Biochemist: The target is a gamma-glutamylcyclotransferase AIG2-like domain-containing protein from a Euryarchaeota archaeon: MDMTSSMPYFGYGSNLDEEDWIHFCAKRGFDSSGMVEIGVAFLVGYEMKFHYFSKGRNGGAADVVRSDSNSEVPGVLFNLNEEAWRAMDTKEGHPNYYQRKQVTVRTSEGDIDAITYTVVAEKIREDYQQPTSEYETLIRNGLLRRDLPTTALDQALL

The starting nanobody, numbered sequentially, is: QVQLVESGGGLVQAGGSLRLSCAASGSISSFRVMGWYRQAPGKERELVAAIYNSGYTKYADSVKGRFTISRDNAKNTVYLQMNSLKPEDTAVYYCNFRQWTLVGRRLEEYEYWGKGTPVTVSS

Structural biologist: All structures and binding outcomes here are predictions, with no measurements behind them.

Biochemist: What does Y56R do in the binder's CDR2?

Structural biologist: Predicted affinity falls sharply. Tyr56 lies against target Glu18, seemingly a good partner for arginine, yet the variant has no reliable placement. The contacts don't explain why.

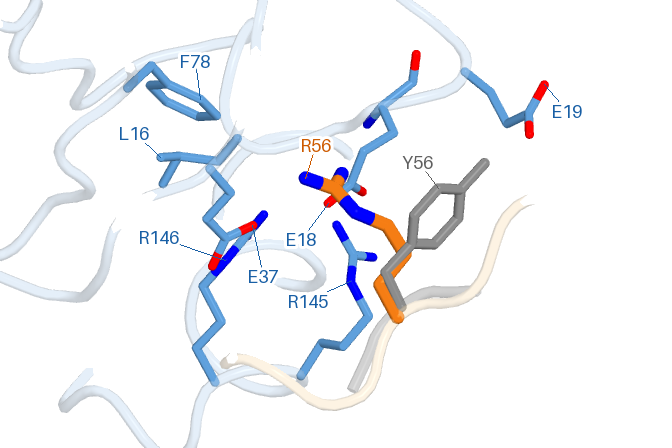
Y56R overlaid on the earlier pose near target Glu18, Glu37 and Arg146, with the old side chain gray, the new orange and target residues blue. Here and below, any dashes link polar atoms that lie close in one sampled model; the text follows the consensus of the predictions, so the two can differ.

Biochemist: And R98S/L102I/R106Q in CDR3?

Structural biologist: It is predicted to bind far worse. Originally Arg98 touches target Val36, Leu102 rests on target Glu109, Gly110 and Ile112, and Arg106 hydrogen-bonds to target Ser6. No dependable complex emerges, so blame can't be assigned.

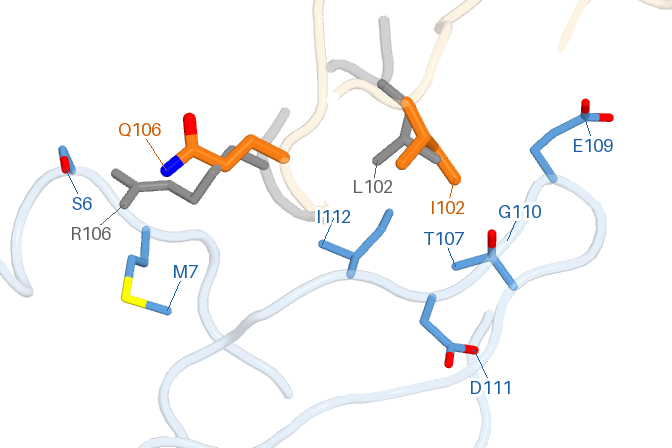
L102I and R106Q near target Ser6, Glu109 and Ile112.

Biochemist: What about N53G/R98Q/L102R, spanning CDR2 and CDR3?

Structural biologist: Predicted affinity drops steeply. Arg102 keeps leucine's contacts and hydrogen-bonds to the target's Glu109 backbone, but neither Gly53 nor Gln98 holds a contact. The binder shifts, separating its Phe31 from target Ile112 and breaking its Ser54 hydrogen bond to target Glu37.

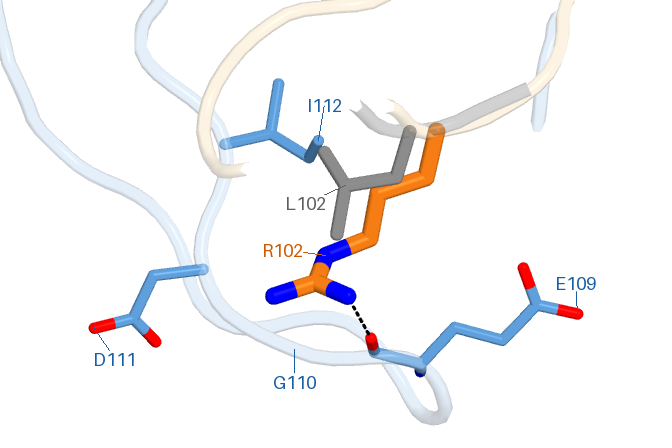
L102R beside target Glu109, Gly110 and Ile112.

Biochemist: How does F31Q/W100Q/R106W fare?

Structural biologist: Much worse, by prediction, with no trustworthy pose. Phe31 in CDR1 and Trp100 in CDR3 both cover target Ile38, and Trp100 also covers Val36. Polar glutamines probably suit that hydrophobic surface poorly, though Trp106 may contribute.

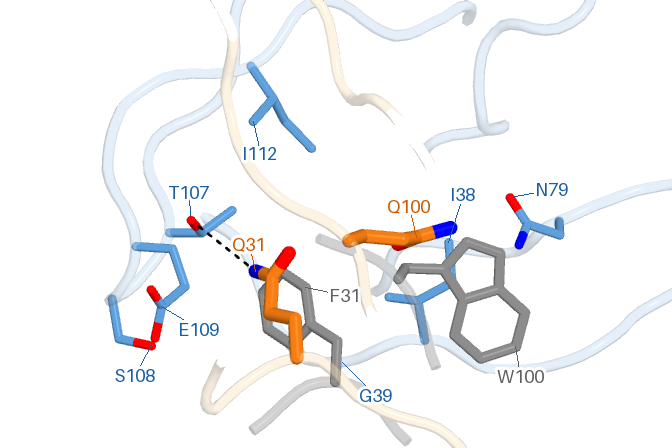
F31Q and W100Q around target Ile38, Asn79 and Thr107.

Biochemist: And F31L/R32N in CDR1, together with Y56R?

Structural biologist: Predicted affinity rises, making this the current lead. Leu31 retains phenylalanine's contacts with target Ile38, Thr107 and Glu109, while Asn32, replacing an unengaged arginine, grazes Ile38. Arg56 forms salt bridges with target Glu18 and Glu37, despite lying against positive Arg146. Binder Ser30 gains a hydrogen bond to target Ser108, and Asn53 one to the target's Val40 backbone. Since Y56R alone does badly, any benefit from it apparently depends on the CDR1 replacements.

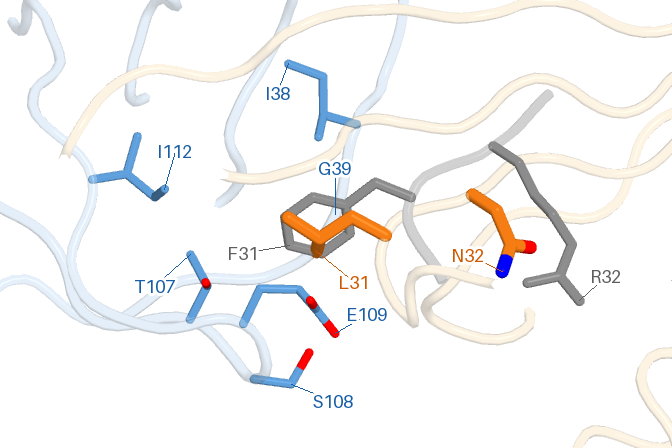
F31L and R32N near target Ile38, Thr107 and Glu109.

Biochemist: What happens with L31E/Y52L/L102R, one replacement in each CDR?

Structural biologist: This is predicted to bind much worse than the current lead. Leu52 preserves tyrosine's contact with target Glu37, and Arg102 again bonds to the target's Glu109 backbone. But Glu31 puts negative charge near that glutamate, and binder Ser30 loses hydrogen bonds to target Ser108 and Glu109. Repulsion plausibly contributes.

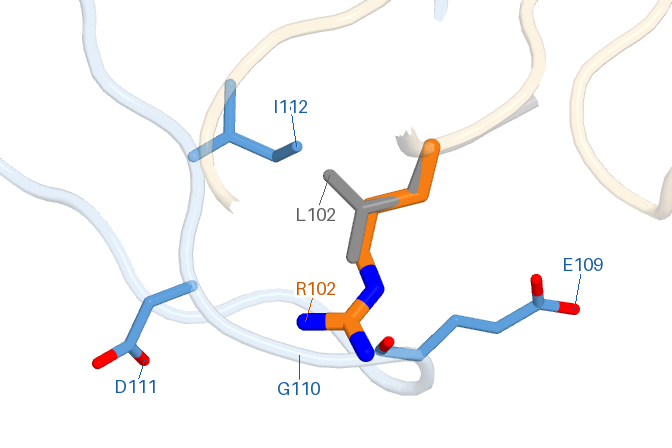
L102R alongside target Glu109 and Ile112.

Biochemist: And S29R/S54N/L107W, also across all the CDRs?

Structural biologist: Predicted affinity falls a long way, and the placement is uncertain. In the current lead, Ser29 brushes target Glu109, Ser54 meets target Arg146, and Leu107 sits on target Ile38 and Ile112. Every replacement is bulkier, so crowding is possible.

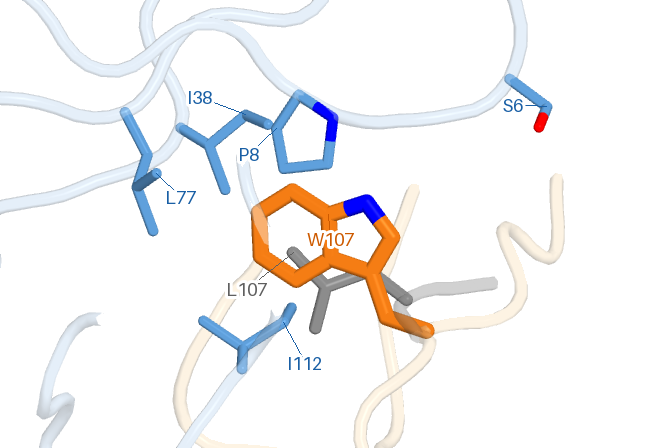
L107W near target Ile38, Leu77 and Ile112.

Biochemist: What of L31R/Y52H/R56E?

Structural biologist: It is predicted to bind far worse. Arg31 pairs with target Glu109, His52 bonds to the target's Ile38 backbone, and Glu56 pairs with target Arg145. However, the binder moves, giving up leucine's hydrophobic packing, the Arg56 salt bridges and Ser30's bonds to target Ser108 and Glu109. The new charge pairs apparently cannot compensate.

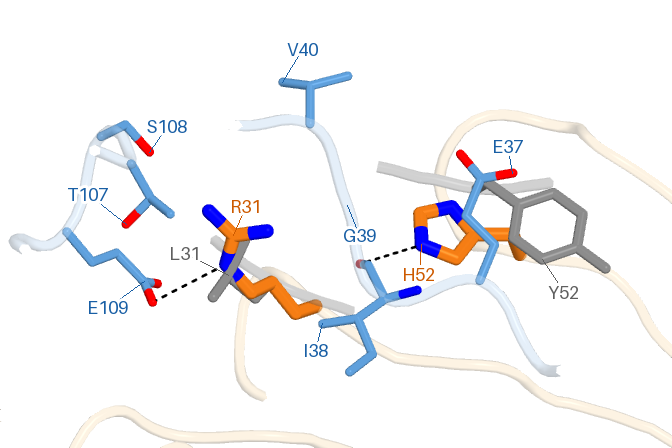
L31R and Y52H near target Glu37, Ile38 and Glu109.

Biochemist: What does R106H do in CDR3?

Structural biologist: Predicted affinity is essentially unchanged, and the current lead stays. Arginine's hydrogen bond to target Ser6 disappears, and histidine only skims target Asp113, suggesting that bond is dispensable.

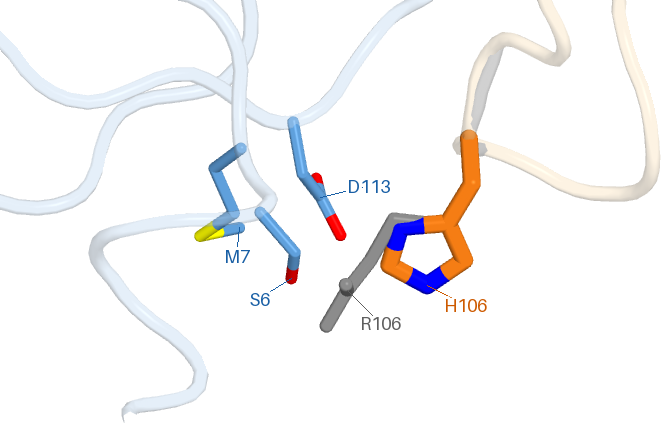
R106H near target Ser6 and Asp113.

Biochemist: And N53V in CDR2?

Structural biologist: That is predicted to bind worse. Asn53 touches target Gly39 and bonds to the Val40 backbone, whereas valine has no polar group to offer this strand and makes no lasting contact. Binder Lys58 also loses its salt bridge with target Glu18.

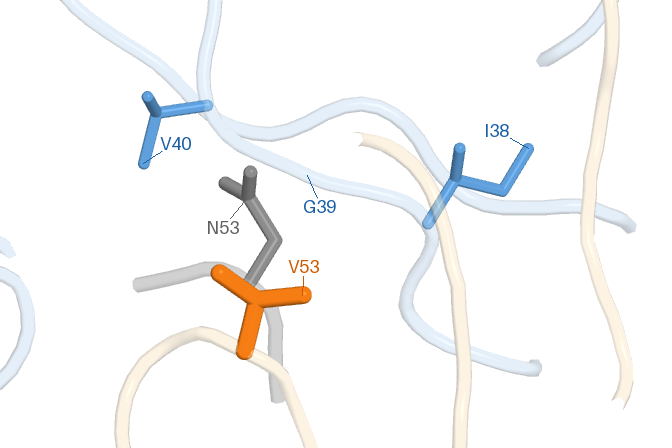
N53V beside target Ile38, Gly39 and Val40.

Biochemist: How about N53I/W100M/R105S?

Structural biologist: Predicted affinity plunges, with no credible pose. The variant removes the hydrogen-bonding Asn53, the Trp100 ring over target Val36 and Ile38, and the Arg105 side chain that pairs with target Asp113. Any of these could matter.

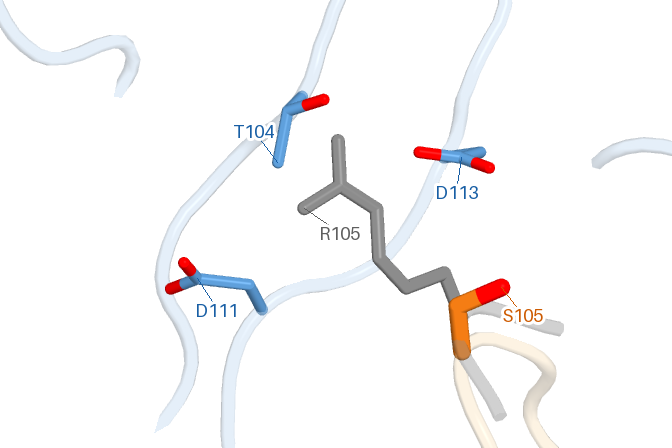
R105S near target Thr104, Asp111 and Asp113.

Biochemist: What about R105G by itself?

Structural biologist: Predicted affinity falls. Arg105, in CDR3, holds target Asp113 through both a salt bridge and backbone-to-backbone hydrogen bonding. Glycine keeps neither, perhaps because its flexibility loosens the loop. Binder Asn53 also lets go of the target.

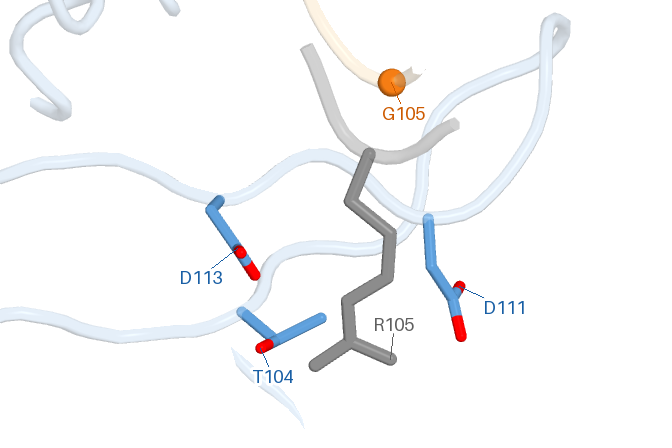
R105G near target Asp111 and Asp113.

Biochemist: And N53S?

Structural biologist: It is predicted to bind better and becomes the current lead, keeping F31L/R32N/Y56R. Serine trades asparagine's contacts with target Gly39 and Val40 for a hydrogen bond to the Ile38 backbone. Given the valine result, a small polar side chain seems to suit this strand.

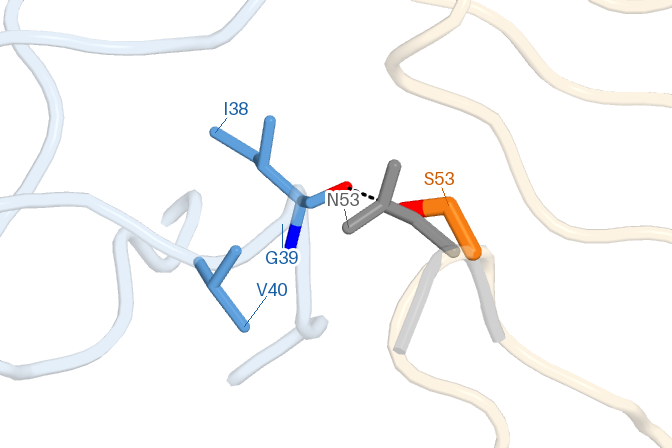
N53S beside target Ile38, Gly39 and Val40.

Biochemist: What comes of S30K/K58D/W100V?

Structural biologist: A large fall in predicted affinity. Lys30 keeps a backbone bond to target Glu109 but loses serine's other hydrogen bonds to Ser108 and Glu109. Asp58 forfeits lysine's salt bridge with target Glu18, and the smaller Val100 reaches target Ile38 but not Val36. Their separate costs are unknown.

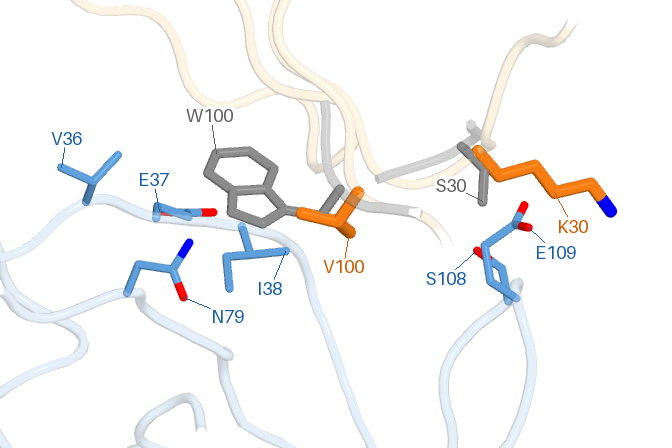
S30K and W100V near target Val36, Ile38, Ser108 and Glu109.

Biochemist: And R98I/T101V/L102P in CDR3?

Structural biologist: Predicted affinity rises, giving a new current lead. Ile98 loses arginine's faint touch on target Val36, position 101 stays unengaged, and Pro102 rests on target Glu109 where leucine met Gly110 and Ile112. These contacts don't explain the gain, though proline might stiffen the loop.

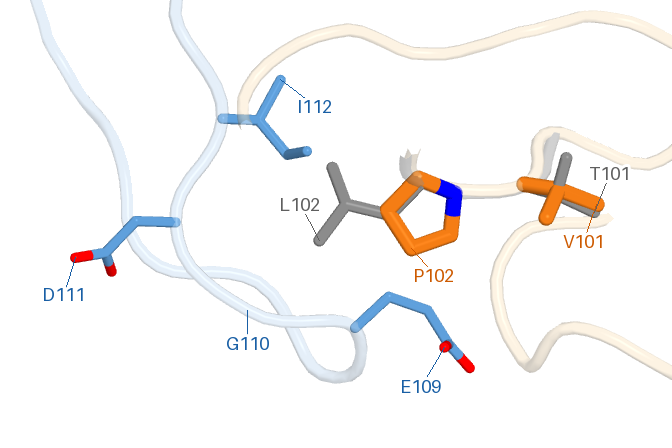
L102P and T101V near target Glu109, Gly110 and Ile112.

Biochemist: Which design is best overall?

Structural biologist: That one, carrying F31L/R32N/N53S/Y56R/R98I/T101V/L102P. It is predicted to bind far better than the start, with a confidently modelled interface.

Its sequence is: QVQLVESGGGLVQAGGSLRLSCAASGSISSLNVMGWYRQAPGKERELVAAIYSSGRTKYADSVKGRFTISRDNAKNTVYLQMNSLKPEDTAVYYCNFIQWVPVGRRLEEYEYWGKGTPVTVSS

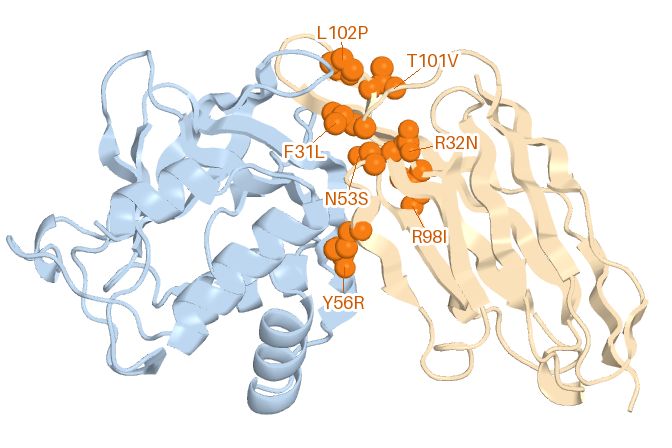
The final complex, with the target pale blue, the binder pale orange and side chains differing from the start as orange spheres.

Biochemist: So what does this target want from a binder?

Structural biologist: The predictions favor hydrophobic cover for target Ile38 from binder Leu31, Trp100 and Leu107, extending to target Val36 and Ile112. Around it they favor small hydrogen-bonding side chains: binder Ser30 at target Ser108 and Glu109, Ser53 at the Ile38 backbone, and Ser54 at Glu37. Positive binder residues suit the acidic sites, with Lys58 at Glu18 and, alongside the CDR1 replacements, Arg56 at Glu18 and Glu37. Binder Arg105 lies against target Asp113 with backbone hydrogen bonding, while position 106 tolerates histidine.

They disfavor valine at binder position 53, glycine at 105, and Y56R alone. Less certainly, because the replacements come in groups, they argue against charge at 31, acidic residues at 56 or 58, and anything that shrinks Trp100.